# Side-chain changes in a nanobody against a TusC homolog

An isoleucine on a strand near the target's C terminus offered a hydrophobic surface to both CDR1 and CDR3 of the starting nanobody. The target was the TusC homolog of Aliivibrio fischeri, and the site extended from its strands onto neighbouring helices.

Target sequence: MNRLGFVFQSAPHSTSKGREGLDAILAASAYSEDIQIFFIGDGVLQLLKNQEPEKILSRDYISGFKMLELYDLEEIFVCQNAMGNRGIKEEYLLIDVDSISNKDINEKLSQCDQIMVF

Starting nanobody: EVQLVESGGGLVQPGRSLTLSCAASGFTSDVLQKGWYRQAPGKQRELVAAITDTNINYADSVKGRFTISRDNAKNSIYLQMNSLRPEDTALYYCAIIELLEDDDDDLYIEEYWGQGTQVTVSS

The predicted pose of the binder on its target:
Amino acid sequence: MNRLGFVFQSAPHSTSKGREGLDAILAASAYSEDIQIFFIGDGVLQLLKNQEPEKILSRDYISGFKMLELYDLEEIFVCQNAMGNRGIKEEYLLIDVDSISNKDINEKLSQCDQIMVF
Amino acid sequence: EVQLVESGGGLVQPGRSLTLSCAASGFTSDVLQKGWYRQAPGKQRELVAAITDTNINYADSVKGRFTISRDNAKNSIYLQMNSLRPEDTALYYCAIIELLEDDDDDLYIEEYWGQGTQVTVSS
Repeated sequence: MNRLGFVFQSAPHSTSKGREGLDAILAASAYSEDIQIFFIGDGVLQLLKNQEPEKILSRDYISGFKMLELYDLEEIFVCQNAMGNRGIKEEYLLIDVDSISNKDINEKLSQCDQIMVF
Repeated sequence: EVQLVESGGGLVQPGRSLTLSCAASGFTSDVLQKGWYRQAPGKQRELVAAITDTNINYADSVKGRFTISRDNAKNSIYLQMNSLRPEDTALYYCAIIELLEDDDDDLYIEEYWGQGTQVTVSS
């Protein structure tokens, strides 16, 4: 079993890491059937519907996260505390996610065979 | 400050063994993953072996020949490399992934990498 954990923790406007992570997930989907995706810290901002491209130096990579649904990637988790600390409700997000606790995130990440961080 | 120092690399003949060591300092509360990676010239860095709380994982190319282990009292991880082949020639890196919480219970991850130790398998 090769369970891959992908963790997004960077804000969308300050780095290209969101694009890099999305590209890595889509590439990995070709050879792994067990992919878990996590948004923690500022990473939850990557999923907001109301991204303003002109304020972000990267192109339309935020809308690219909708590609996860097209690829049937269903194990997508967000940190409850990250959402709460930032006033974000699940209805504000581009895609359906599971909002889970810090304990649950730790447990799921500890069960991954490989973790990549963005 | 977390520091990782690899040692044990060198030049060896095919079929021989080496043990790599990685000494970690600077401490963490929740280490998610400890591992060994390697990078041959002109190739991408690849996972060799990793330890998490629940699993040990090896690259297919090293299964049965390499063994990862740890000594928590010394904050060290090891890679026992047996039956070495020329294709195992690479710069070997130790890496640690740590999960942390700040004062607001916000989670974040830190990645730490060593400088690498060269392993060369040649006649």

All structures and binding effects were computed rather than measured. Residues were numbered sequentially along each chain, not by an antibody scheme. Each step changed the binder and was compared with the baseline, the best design up to that point.

## 1. D53G/Y108S

As a result of D53G/Y108S, predicted affinity was gained. In CDR2, D53 had no stable contact, whereas glycine grazed target S110. CDR3 position 108 brushed target Q9 and I40 with either side chain.

Binder T52 gained contact with target S110 and C112 and a hydrogen bond to the backbone of target D113, while binder N55 lost its bond to D113. Removing an acid may have let CDR2 settle beside that aspartate, although neither change was isolated here. Both were carried forward.

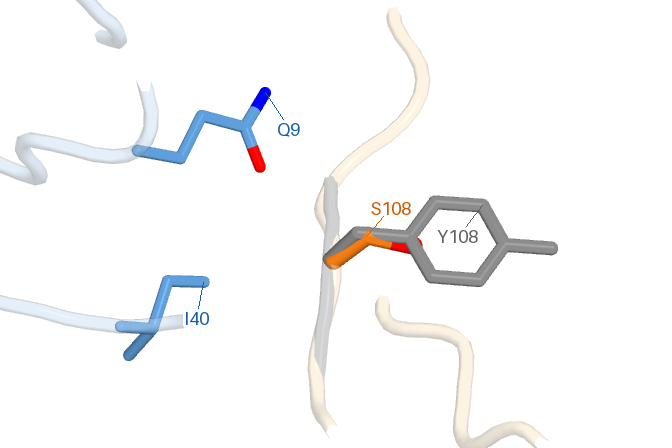
Y108S, with the old side chain in gray, the new one in orange and target Q9 and I40 in blue. Only one of the repeated predictions is pictured each time, with dashes for its possible hydrogen bonds; the description keeps to bonds found in a majority of the models.

## 2. L99Q

With L99Q, affinity was predicted to decrease sharply. This CDR3 leucine had rested against N106 on a target helix, and the variant could not be placed reliably. Glutamine may have fitted that surface poorly, but no dependable contacts were available to show why. Leucine was retained.

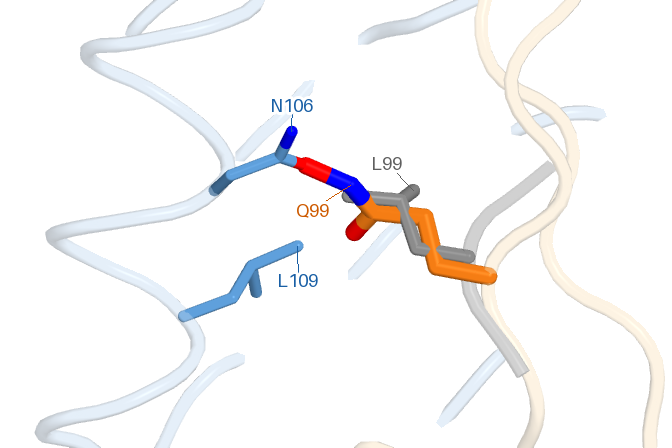
L99Q with target N106 and L109.

## 3. L32I/T52V/D105G

The L32I/T52V/D105G variant showed better predicted binding. In CDR1, I32 kept target I115 but gave up L109 and S110. V52, with a methyl replacing threonine's hydroxyl, exchanged the hydrogen bond to target D113 for packing and stayed against S110, C112 and I115. In CDR3, G105 preserved the backbone hydrogen bonds to target N81 and N102, which required no side chain.

Hydrogen bonds also appeared from binder D30 to target N106 and from binder N55 to the target C112 backbone. No single change could be credited, and all three entered the baseline.

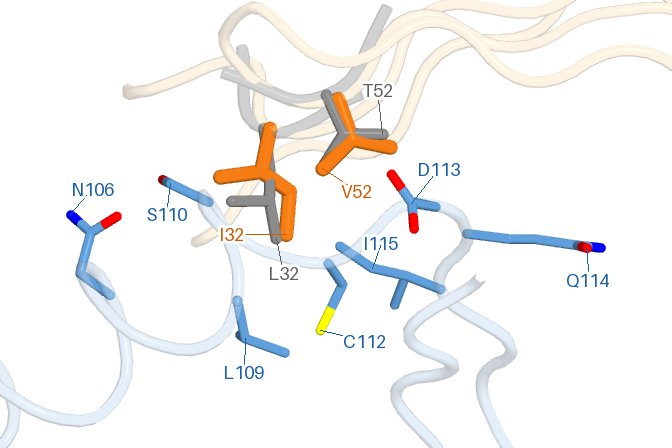
T52V and L32I with target residues including L109, S110, C112, D113 and I115.

## 4. I97Y/L99N/D106E

Under I97Y/L99N/D106E, all in CDR3, modelled affinity hardly moved. Y97 lay more fully against target I115 and V117, and N99 replaced packing with a hydrogen bond to target N106. E106 kept the salt bridge to target R86 and also bonded to N85.

Binder I32 gained target S110, but D30, V52 and I109 lost their respective contacts with target N106, D113 and I40, so gains and losses may have cancelled. An amide at position 99 was thus tolerated in this combination. The baseline was kept.

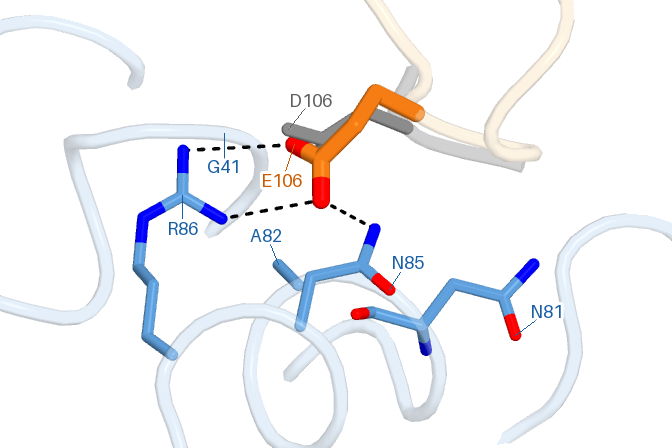
D106E with target G41, N81, A82, N85 and R86.

## 5. D30T/V31I/D103P

The complex bearing D30T/V31I/D103P was predicted to be about as tight as the baseline. In CDR1, T30 lost aspartate's hydrogen bond to target N106, suggesting that this bond was dispensable. Neighbouring position 31 and CDR3 position 103 had no lasting target contact before or after. The changes were dropped.

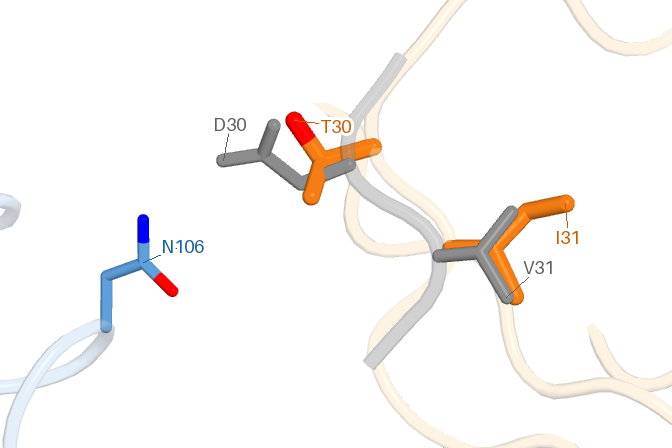
D30T and V31I with target N106.

## 6. I32L/D106E

As a result of I32L/D106E, computed affinity was neither clearly gained nor lost. L32 recovered target L109, and the longer acid at 106 again reached target N85 while pairing with R86. Losses included the backbone hydrogen bond from binder D104 to target N85. Both conservative changes appeared acceptable, but neither was adopted.

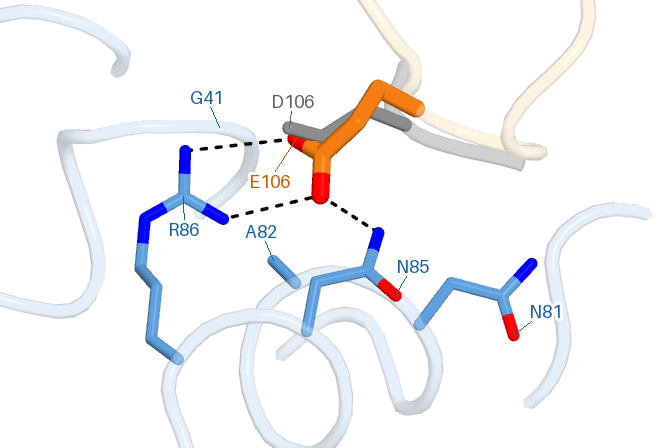
D106E with target residues including N81, N85 and R86.

## 7. I97L/S108Y

With I97L/S108Y, affinity was expected to increase slightly. I97 had only skimmed target I115 and V117, whereas leucine settled against I115, perhaps because it branches farther from the backbone. The restored Y108 remained marginal to target Q9 and I40, and binder I109 lost contact with I40. This variant became the baseline.

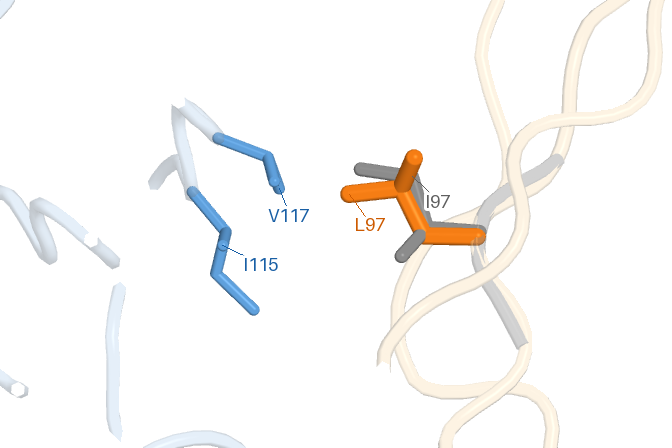
I97L with target I115 and V117.

## 8. I32W/G105L/Y108V

The I32W/G105L/Y108V variant showed much poorer predicted binding and was discarded. It had no reliable bound arrangement. Tryptophan may have been too large where I32 met target I115, or leucine may have disturbed the backbone bonds from G105 to target N81 and N102. Neither possibility could be separated from the change at peripheral position 108.

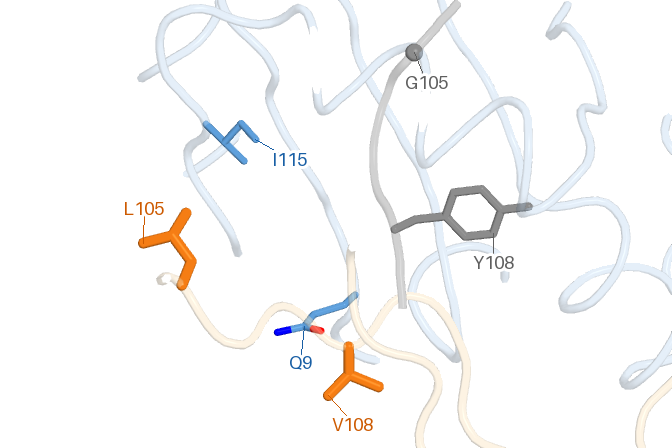
G105L and Y108V with target Q9 and I115, the old binder overlaid on the new pose.

## 9. N55V/E101S

Under N55V/E101S, predicted affinity moved downward. N55 had hydrogen-bonded to target D113 and the backbone of Q111 and C112, whereas nonpolar valine merely leaned on D113. In CDR3, the shorter S101 lost glutamate's hydrogen bond to target N102. These polar losses plausibly explained the decline, in unknown shares, and the baseline stood.

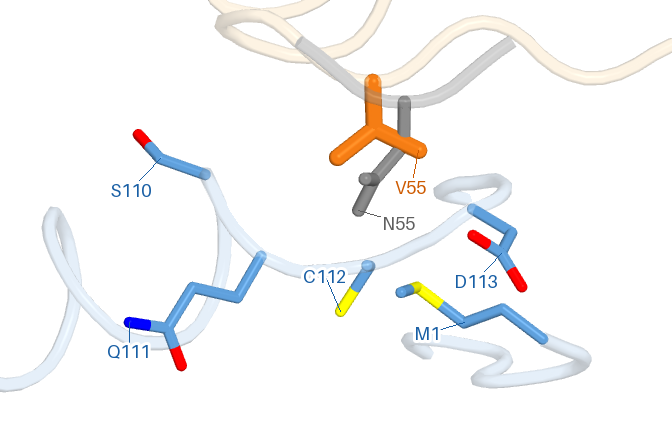
N55V with target M1, S110, Q111, C112 and D113.

## 10. N55Y/N57I

The complex bearing N55Y/N57I was predicted to be far looser than the baseline, and its geometry was uncertain. These CDR2 asparagines had together formed hydrogen bonds along target Q111 to Q114. A bulky ring and a nonpolar branch probably could not reproduce that close polar fit. The pair was rejected.

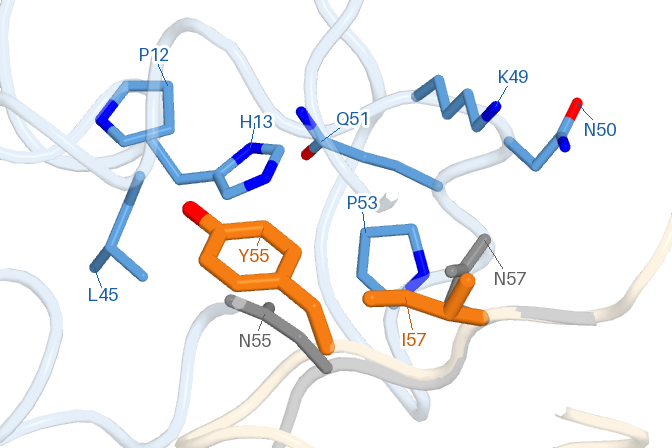
N55Y and N57I with target residues including P12, H13, L45 and K49, the old binder overlaid on the new pose.

## 11. D104N/L107H

As a result of D104N/L107H in CDR3, much predicted affinity was lost, and no trustworthy complex emerged. L107 had nestled against target I40, N102 and I105, a largely hydrophobic patch that histidine might suit poorly. D104 had bonded to target N85 through its backbone, as asparagine also could. L107H was therefore the likelier cause, though untested alone. Neither change was kept.

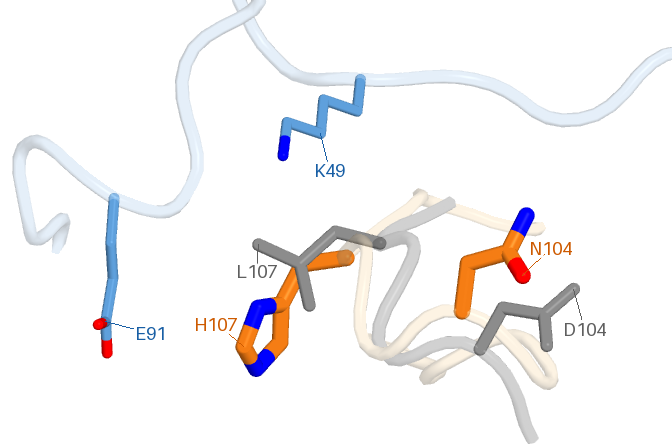
L107H and D104N with target K49 and E91, the old binder overlaid on the new pose.

## 12. Y108S

With Y108S alone, affinity was expected to stay put. Serine, like tyrosine, made only glancing contact with target Q9 and I40, while binder L107 and I109 picked up target C79 and I40, respectively. This indifference hinted that D53G and I97L had mattered more in steps 1 and 7. Tyrosine remained.

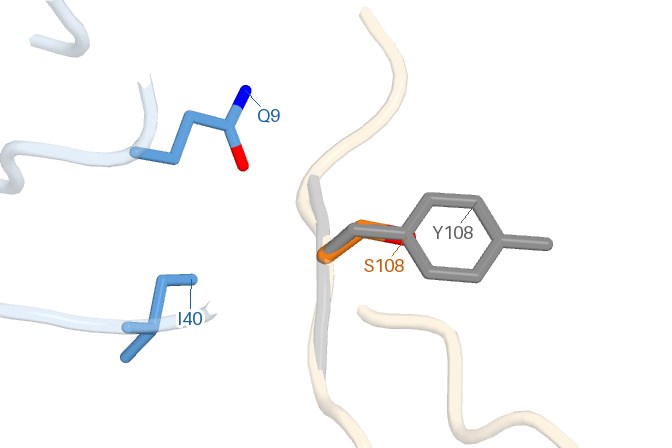
Y108S with target Q9 and I40.

## 13. S29G

The S29G variant showed slightly better modelled binding and became the baseline. Neither residue at this CDR1 position engaged the target steadily, although binder I109 regained target I40. Glycine may have eased the loop's conformation, but direct contacts did not explain the gain.

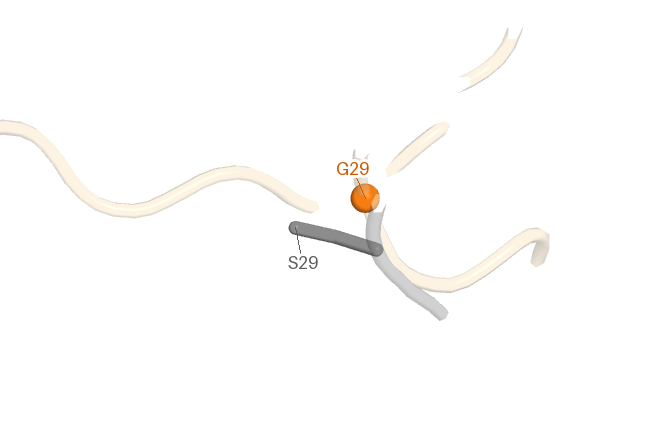
S29G, with no target residue near enough to be drawn.

## 14. N57T

Under N57T, computed affinity did not move appreciably. Asparagine had rested against target D113, whereas threonine hydrogen-bonded to its backbone, and binder N55 also gained a bond to D113. Such bonds may add little when they replace bonds to water. The change was not adopted.

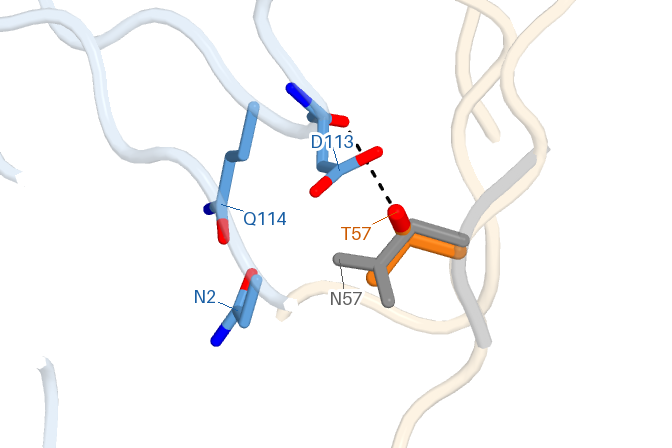
N57T with target N2, D113 and Q114.

## 15. N57S/D103E

The modelled complex bearing N57S/D103E was likely no different in strength from the baseline. Serine bonded to the target D113 backbone as threonine had, and position 103 still lacked a steady partner. Small polar residues seemed interchangeable at 57. The baseline was unchanged.

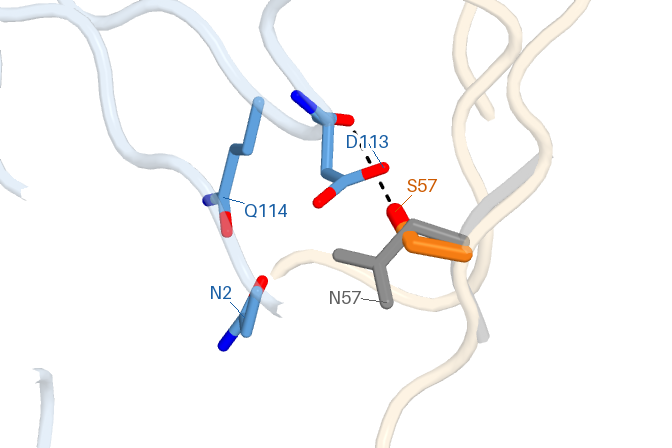
N57S with target N2, D113 and Q114.

## 16. G53S

G53S brought neither a clear gain nor a loss in predicted affinity. Serine made fuller contact with target S110, but binder N57 lost target D113 and framework residue L47 lost target Q114. A small neutral side chain apparently fitted without net benefit, and glycine stayed.

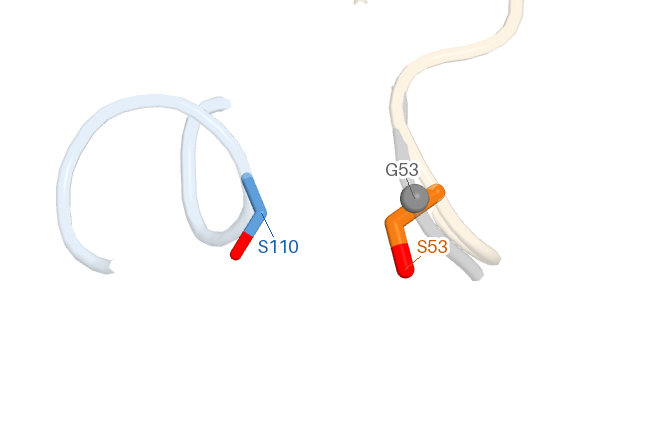
G53S with target S110.

## 17. N57T/Y108S

With N57T/Y108S, affinity was expected to hold level. T57 again traded packing for a hydrogen bond to the target D113 backbone, and S108 stayed at the fringe of target Q9 and I40. These individually neutral changes remained neutral together and were set aside.

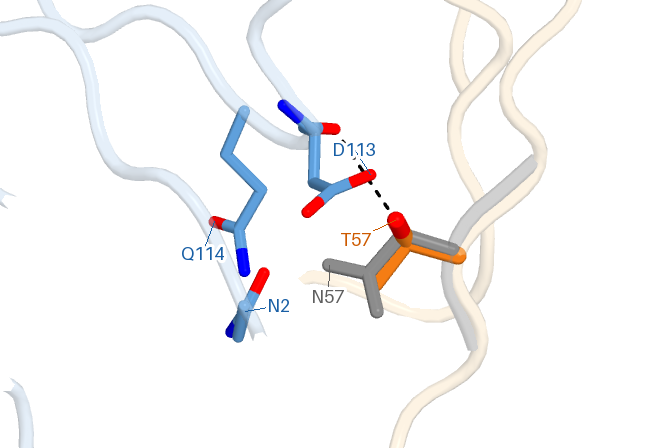
N57T with target N2, D113 and Q114.

## 18. L107I

The L107I variant showed essentially unchanged predicted binding. Isoleucine covered target I40, N102 and I105 as leucine had, consistent with a preference for aliphatic side chains there. Binder N57 and I109 lost some packing, and binder E101 lost its hydrogen bond to target N102, suggesting that this bond was not essential. Leucine was retained.

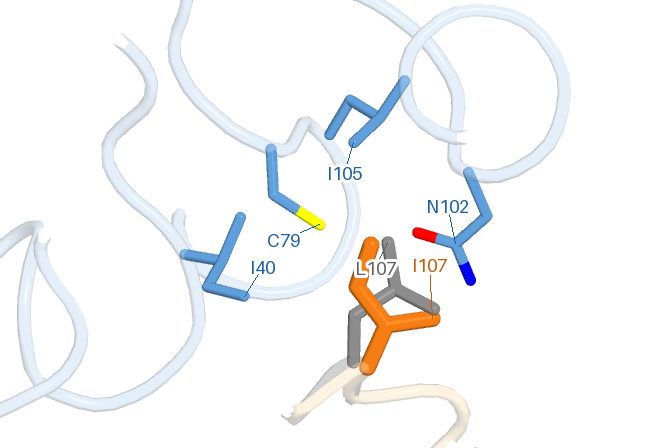
L107I with target I40, C79, N102 and I105.

## The final design and what the target favored

The best design came from step 13 and was predicted to bind far better than the start. It carried S29G/L32I/T52V/D53G/I97L/D105G, and its interface was modelled with confidence.

Final sequence: EVQLVESGGGLVQPGRSLTLSCAASGFTGDVIQKGWYRQAPGKQRELVAAIVGTNINYADSVKGRFTISRDNAKNSIYLQMNSLRPEDTALYYCAILELLEDDDGDLYIEEYWGQGTQVTVSS

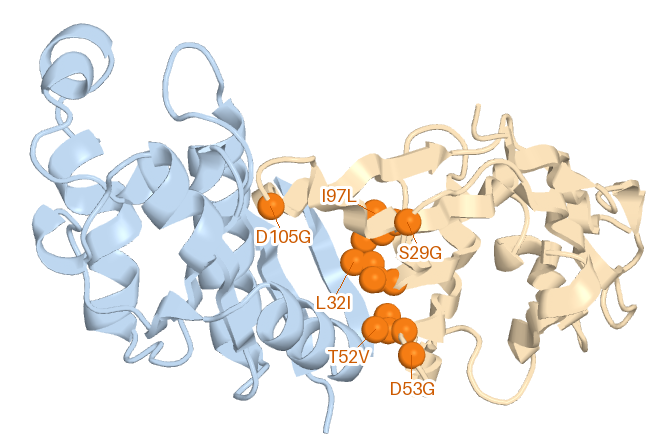
The final complex, with the target in pale blue, the binder in pale orange and side chains that differ from the start as orange spheres.

The predictions favored hydrophobic cover for the target's strands. Binder I32, V52 and L97 surrounded target I115, whose backbone bonded to binder Q33. Leucine or isoleucine at 107 covered target I40 and I105, and binder I109, never varied, lay against target V7, I40 and V117.

Around this core, they favored asparagine at 55 against the target's Q111 and C112 backbone, a small polar residue at 57, and either acid at 106 facing target R86. Glycine suited binder positions 29 and 105, glycine or serine suited 53, and leucine was the best-supported choice at 99. Binder positions 30, 31 and 103 tolerated the changes tried, and 108 accepted tyrosine or serine.

The predictions argued against glutamine at 99. They also disfavored added bulk at 32 and 105, nonpolar or aromatic residues at 55 and 57, and histidine at 107, although these warnings came only from combined changes.